Substitutions in a minibinder against a Bacillales endospore appendage protein

The binder covers a surface made mostly of β-strands, with their adjoining loops, on an endospore appendages core domain-containing protein from Bacillales. Every structure and every effect on binding described here comes from computation, not measurement.

Target sequence: MKKCRKKNWHDDDSCSHKKKKKDKGLELIKDCICVEWTVPNGETQTVFQTANFDPFFASGFVSFDCGSPDFVRVRFFLGNDLVGEVVRVFEDSSVAFTLTEFDRITVESPSFTGTPDPDCPTASEGEICITARFPVNRND

Starting binder, 81 residues: GEVVEEATFKIRDRDDDVVTVRIEKDADGTHTVTVTPSNPDYKVMVFYSDDANGYKVRVFVIDEYGRRLEPVEISRRRRRR

Co-folded model of the target and the binder:
């Protein structure tokens, strides 16, 4: 431990790296979860939400893998406030995101009146992957 | 909203820790899922999916030290629809 030192001659100065004393006890956690979502045609559903996080920073992607509509609409919320703009995800595609301070993601599967998809006739399906970053207190 | 389901689930390998999952149907037909851990310092990520045959709720719980606990999964078939 030491010093961190050693022979490392950091150009930008390594000193800022050493020290982390104990006091804060904060640790930044990075947690990645991927799950599948399904939303019936003509509906909007909350596919992801959190409780007891503050603050919350996340990156990830939403994919639209199977369904009758050409695209689904993805929205991010903090409480009742829309964060950013509505994102369209076309079938067989995915959209990456990097956002701060949201607690809810909804997916809208548009109504569809054409020839239904043979594999996913009544609902759109996809995947959502979220890498969340948040601090926690460690009692050490 | 009208409560469609409310149930309490034990978190495995933890003493008396539970999560209570409450699903409500709002006036516009949207389902709202509320998950309350018995330990208020636990953090929760909830994933909800719904299709013509039913719904699934997956709850990921993170303890106060940032450790991911065993997830809780709930599946229900929709009948007479």
């Amino acid at each position: 431990m030491k010093k961190c030192r050693k022979k490392n001659w950091h150009d930008d100065d390594s000193c800022s790296h050493k020290k982390k004393k104990k006091d804060k006890g904060l640790e930044l956690i990075k947690d990645c979860i991927c799950v599948e979502w399904t939303v019936p045609n003509g509906e909007t559903q909350t596919v992801f939400q959190t409780a007891n996080f503050d603050p919350f920073f996340a990156s990830g992607f939403v994919s639209f893998d199977c369904g009758s509509p050409d695209f689904v609409r993805v929205r991010f919320f903090l409480g009742n406030d829309l964060v950013g703009e509505v994102v369209r995800v076309f079938e067989d595609s995915s959209v990456a995101f990097t956002l701060t301070e949201f607690d809810r993601i909804t997916v809208e599967s548009p109504s569809f009146t054409g020839t239904p998809d043979p594999d996913c006739p009544t609902a759109s399906e996809g995947e959502i992957c979220i890498t969340a970053r948040f601090p926690v207190n460690r009692n050490d | 909203g009208e409560v469609v389901e409310e149930a309490t689930f034990k978190i495995r390998d933890r003493d008396d820790d539970v999560v209570t999952v409450r699903i409500e149907k709002d006036a516009d037909g949207t389902h709202t899922v509320t998950v309350t851990p018995s330990n208020p310092d636990y953090k929760v990520m909830v994933f909800y999916s719904d299709d013509a045959n039913g719904y699934k709720v997956r709850v990921f719980v993170i303890d106060e030290y940032g450790r991911r606990l065993e997830p809780v999964e709930i599946s229900r078939r929709r009948r007479r629809r």

In the starting model, strand 4 of the binder pairs backbone to backbone with target V47, Q49 and A51, while strands 3 and 5 and several loops add further contacts. Each design alters the running best, initially this starting binder, and is compared with it. Substituted positions always belong to the binder.

Design 1. Y65D with R68Y leaves predicted binding about the same, and neither is kept. Both positions lie in a loop. Y68 still lies against target I33 and D31, but lacks the arginine's salt bridge to D31 and its hydrogen bond to the C32 backbone. Position 65 only grazes the target's C-terminal stretch with either side chain. The salt bridge seems dispensable here, although the two substitutions could offset each other.

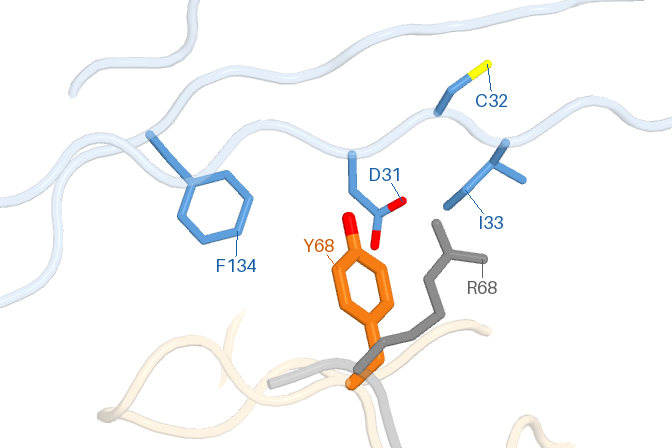
R68Y beside target D31, C32, I33 and F134, with the old side chain in gray, the new one in orange and target residues in blue. Here and below, any dashes link polar atoms that lie close in one sampled model; some don't hold up in repeat predictions, and the text doesn't count them.

Design 2. Y42F makes no appreciable difference to the prediction and is set aside. This loop residue hydrogen-bonds to target N52 through its backbone, which phenylalanine does equally well. The tyrosine hydroxyl appears to add little.

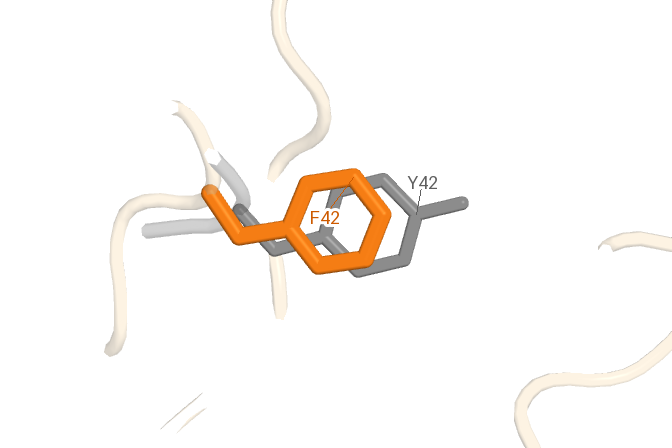
Y42F, with no target residue near enough to be drawn.

Design 3. F47W gives a poorer predicted binder, so the phenylalanine stays. From strand 4, F47 meets a hydrophobic patch of target I33, V35, F48 and I128. Tryptophan keeps these neighbors and reaches I130, but binder D50 loses its backbone pairing with target T38, bonding to Q45 instead, and binder R68 lets go of target C32. The larger ring may fit only by shifting the surrounding interface.

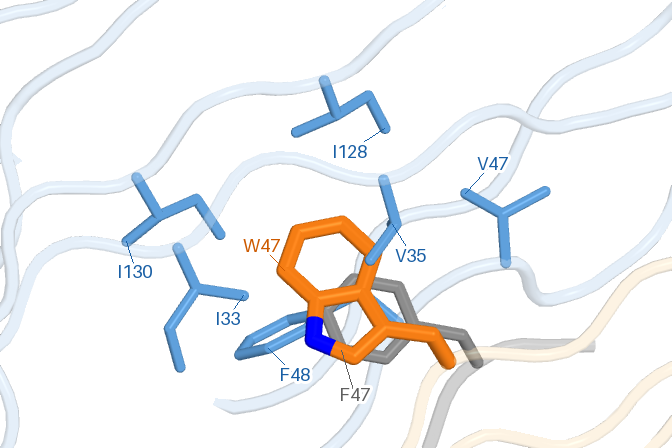
F47W among target I33, V35, V47, F48, I128 and I130.

Design 4. With F60R the binder is predicted to bind more tightly, and this becomes the running best. On strand 5, the phenylalanine rests against target I33 and V35. Arginine gives up V35, stays against I33 and forms a salt bridge with target D31. Its aliphatic stem and charged tip plausibly suit a spot where hydrophobic surface borders an acid, outweighing the contacts that binder F47 and R68 lose.

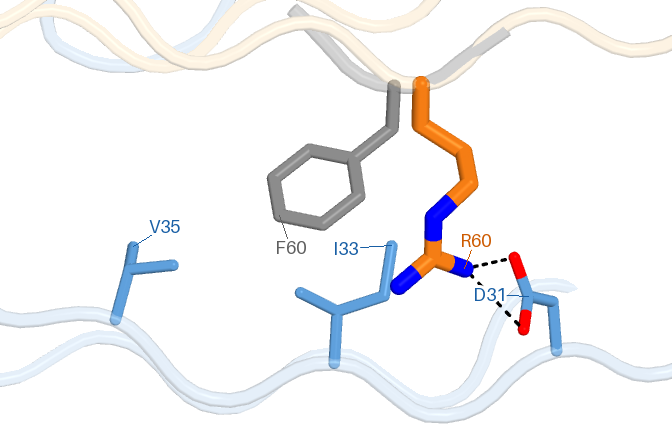
F60R with target D31, I33 and V35.

Design 5. K43E together with Y48Q is far less likely to bind, by the model, and is discarded. Both sit on strand 4, where K43 lies against target F53 and F134, and Y48 touches target Q45 while pairing with the V47 backbone. The variant cannot be placed reliably on the target, so its contacts are unknown. Reversing a charge near the acidic target D54 could be responsible, as could losing the aromatic ring.

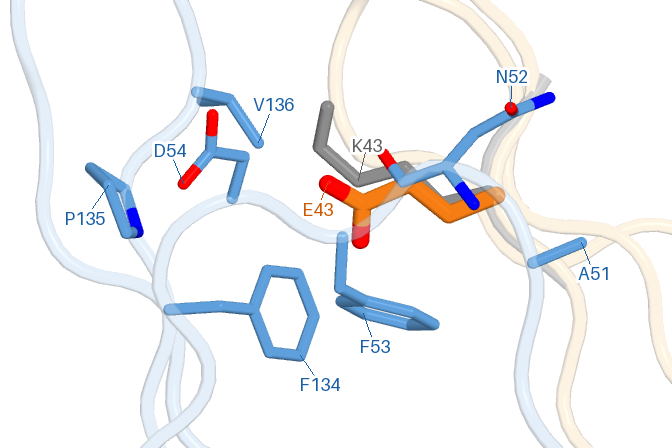
K43E, laid onto the earlier design's pose, near target A51, N52, F53, D54, F134, P135 and V136.

Design 6. V35I and E64K yield a better predicted binder, and both are carried forward. On strand 3, isoleucine keeps valine's contacts with target Q49 and A51, and its extra carbon reaches T50. In the loop, position 64 still only brushes target V136 and N137, though lysine also approaches the acidic D140. Fuller packing and a more compatible charge are both possible explanations.

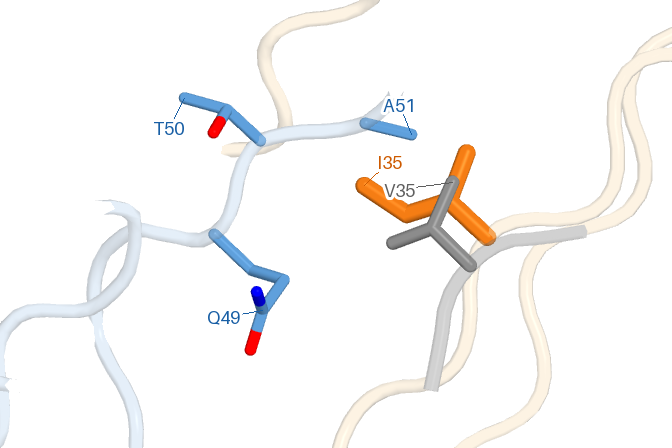
V35I against target Q49, T50 and A51.

Design 7. G29P with H31W is predicted to bind about as well as the running best and is not adopted. Both lie on strand 3. P29 gains a backbone hydrogen bond with target T44, which glycine scarcely touches. W31 loses histidine's backbone pairing with T44, bonding to it through the side chain instead, and retains contact with target Q45 and T46. The contacts seem to be rearranged with no net benefit.

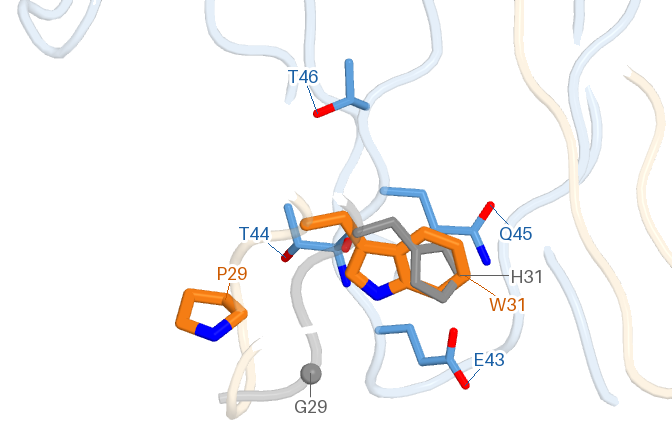
H31W and G29P alongside target E43, T44, Q45 and T46.

Design 8. P40F is predicted to bind much more weakly and is dropped. The backbone of this loop proline hydrogen-bonds to target N52, whereas F40 makes only glancing contact. Binder S49 also loses its bond to the target T38 backbone. A bulky ring may distort the loop and unsettle the interface beyond it.

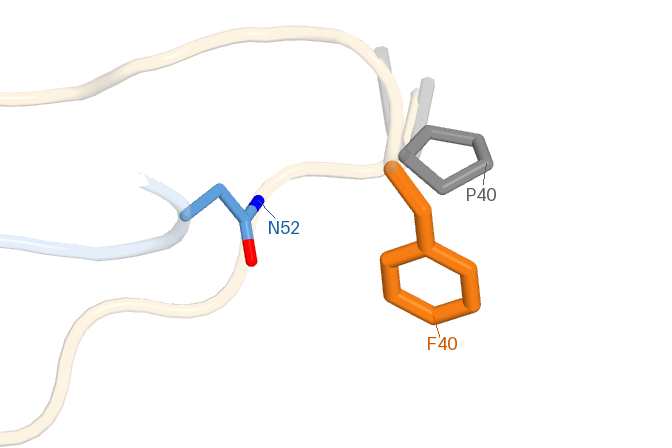
P40F next to target N52.

Design 9. K43R has essentially no effect on predicted binding, and lysine is retained. On strand 4, arginine preserves the contacts with target F53 and F134 and adds a hydrogen bond to the P135 backbone. Either long, basic side chain appears able to lie across these aromatic rings, and the extra bond brings no evident gain.

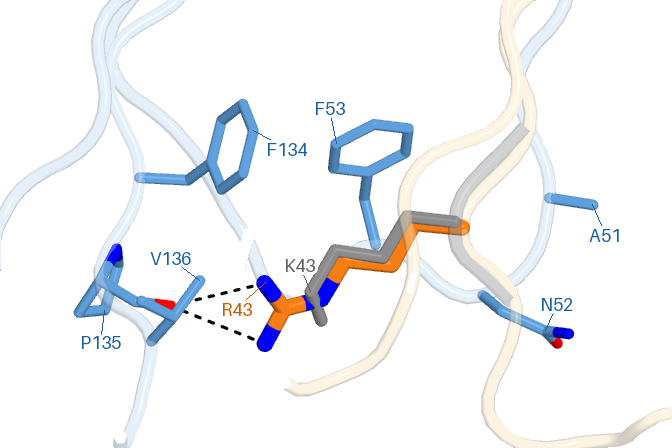
K43R near target A51, N52, F53, F134, P135 and V136.

Design 10. P40N is neither a better nor a poorer predicted binder, so proline remains. Asparagine maintains the loop's backbone hydrogen bond to target N52. Set beside P40F, this suggests that proline itself is not required, provided the replacement lets that bond form.

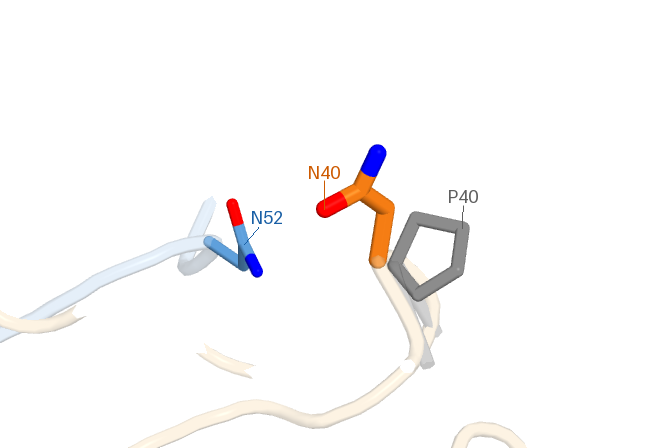
P40N next to target N52.

Design 11. H31T combined with K64E is about as likely to bind, by the model, and the running best stands. On strand 3, threonine keeps the pairing with target T44 and adds backbone pairing and a side-chain hydrogen bond with T46. Returning loop position 64 to glutamate removes the light contact with target D140. A gain at one site may cancel a loss at the other, or both effects may be small.

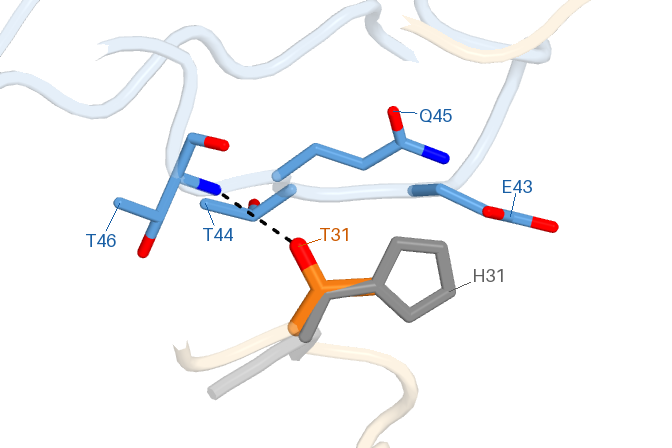
H31T alongside target E43, T44, Q45 and T46.

Design 12. The pair I35M and K64L makes a poorer predicted binder and is not taken up. On strand 3, methionine touches the same target residues as isoleucine, Q49, T50 and A51, while L64 no longer approaches target D140. Binder M45 trades target F56 for A132. These small shifts do not clearly explain the result, though the loss of β-branching or of the positive charge could contribute.

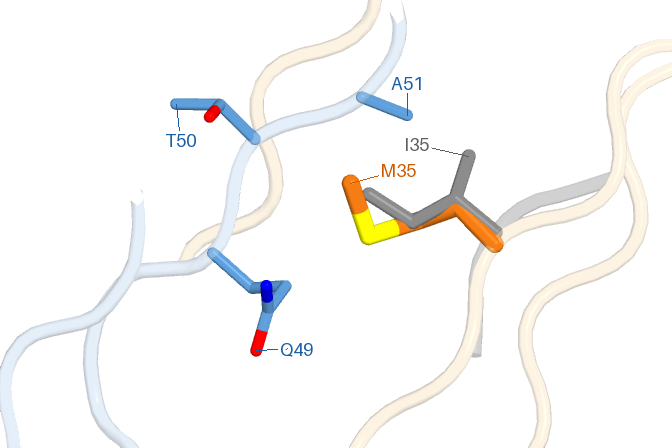
I35M against target Q49, T50 and A51.

Design 13. H31T with A52G is more likely to bind, by the model, and becomes the running best. T31 again extends the backbone pairing from target T44 to T46, in keeping with threonine's preference for β-strands, and binder Y48 gains contact with target Q45. Loop position 52 has no consistent target contact as alanine or glycine, so any effect there is probably indirect. Unlike design 11, this one retains K64, but neither tests H31T alone.

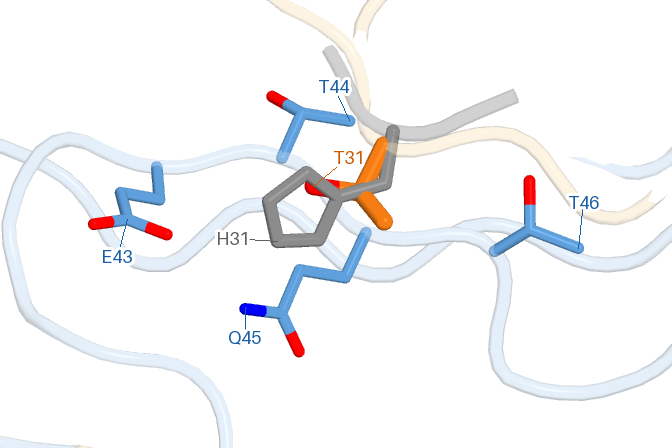
H31T with target E43, T44, Q45 and T46.

Design 14. F47L plus K64A is predicted to bind more weakly, and both are left behind. Leucine on strand 4 still meets target I33, V35 and F48, but falls short of I128 and I130, which F47 reaches in the running best. A64 loses the light contact with target D140. An underfilled hydrophobic patch is a reasonable inference, although the loss of lysine may share responsibility.

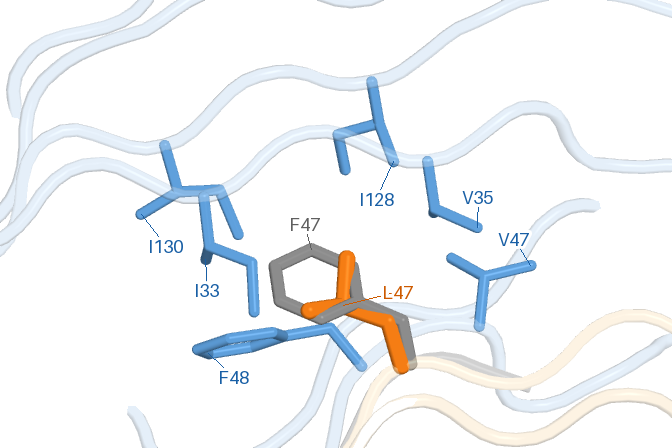
F47L among target I33, V35, V47, F48, I128 and I130.

Design 15. G29A and G66S produce a poorer predicted binder, so both glycines stay. Each barely contacts the target beforehand. A29 on strand 3 now touches target E43 and pairs with T44, while S66 in the loop meets target F134 and bonds to the P135 backbone. Among other shifts, binder K43 loses target F134, and binder M45 loses target D31 and F56. The new peripheral contacts may come at the expense of more central ones.

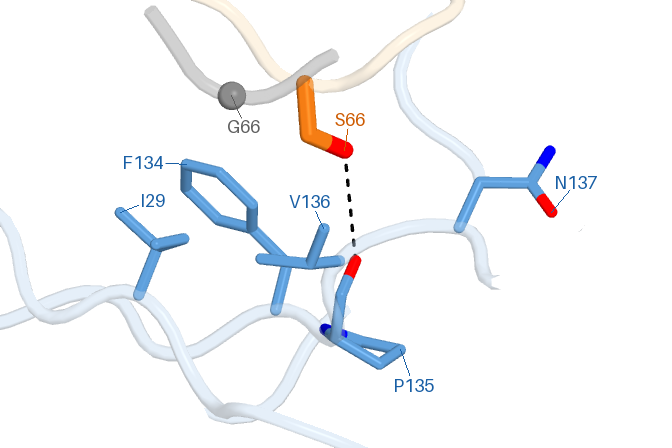
G66S near target I29, F134, P135, V136 and N137.

Design 16. T30Q leaves the likelihood of binding about unchanged, by the model, and is not kept. Either side chain lies against target T44 from strand 3. Binder G29 gains backbone pairing with T44 while binder Y48 loses target Q45, apparently an even exchange.

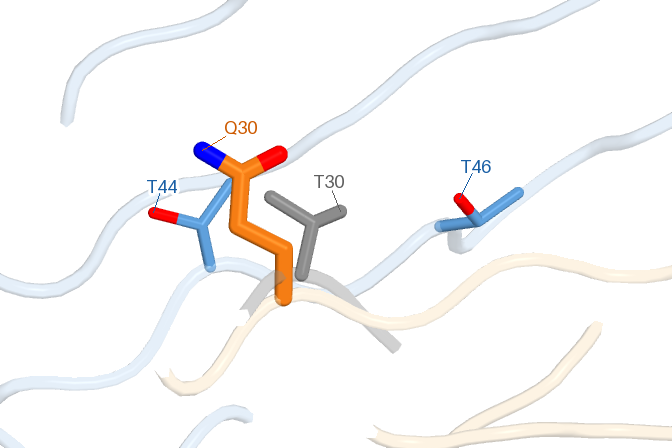
T30Q beside target T44 and T46.

Design 17. K43R with Y48V is a comparable predicted binder and does not displace the running best. On strand 4, R43 stays against target F53 and F134, swapping a hydrogen bond to the N52 backbone for one to P135. V48 loses contact with target Q45 but keeps the backbone pairing with V47. The tyrosine ring thus seems unnecessary, which casts more suspicion on K43E in design 5, though glutamine may support the strand less well than valine.

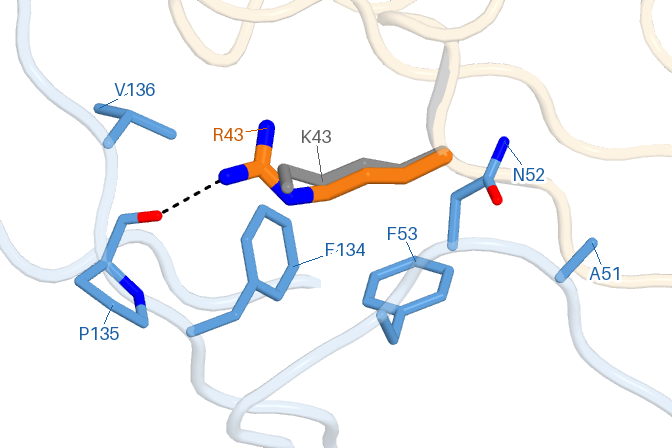
K43R with target A51, N52, F53, F134, P135 and V136.

The best overall is design 13, which carries H31T, V35I, A52G, F60R and E64K. It is a far better predicted binder than the starting sequence, and its interface is modelled with confidence.

Final binder: GEVVEEATFKIRDRDDDVVTVRIEKDADGTTTVTITPSNPDYKVMVFYSDDGNGYKVRVRVIDKYGRRLEPVEISRRRRRR

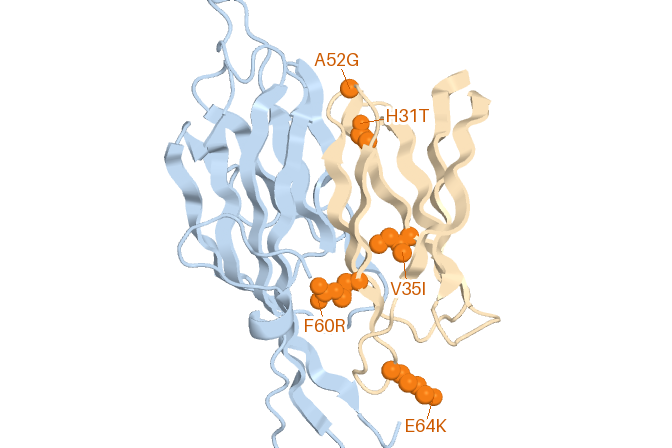
The final complex, with the target in pale blue, the binder in pale orange and side chains that differ from the start as orange spheres.

The predictions favor a binder that pairs its strands with the target's, through binder positions 31, 44, 46 and 48 along target T44 to A51. Binder M45 and F47 cover the hydrophobic surface around target F48. Phenylalanine appears the right size at 47, since tryptophan fares worse, as does leucine in a paired substitution. The clearest single gain is arginine at 60, which lies against target I33 in the design that introduces it and forms a salt bridge with D31. Position 43 accepts lysine or arginine against target F53 and F134, and position 40 accepts proline or asparagine, both of which preserve the backbone bond to target N52.

The model also favors β-branched residues at binder positions 31 and 35, glycine at 52 and lysine at 64, although each is tested only in combination. It disfavors a bulky aromatic at 40, glutamate at 43 together with glutamine at 48, and replacing glycines 29 and 66 together. Added contacts alone are a poor guide, particularly when existing ones are lost to make room for them.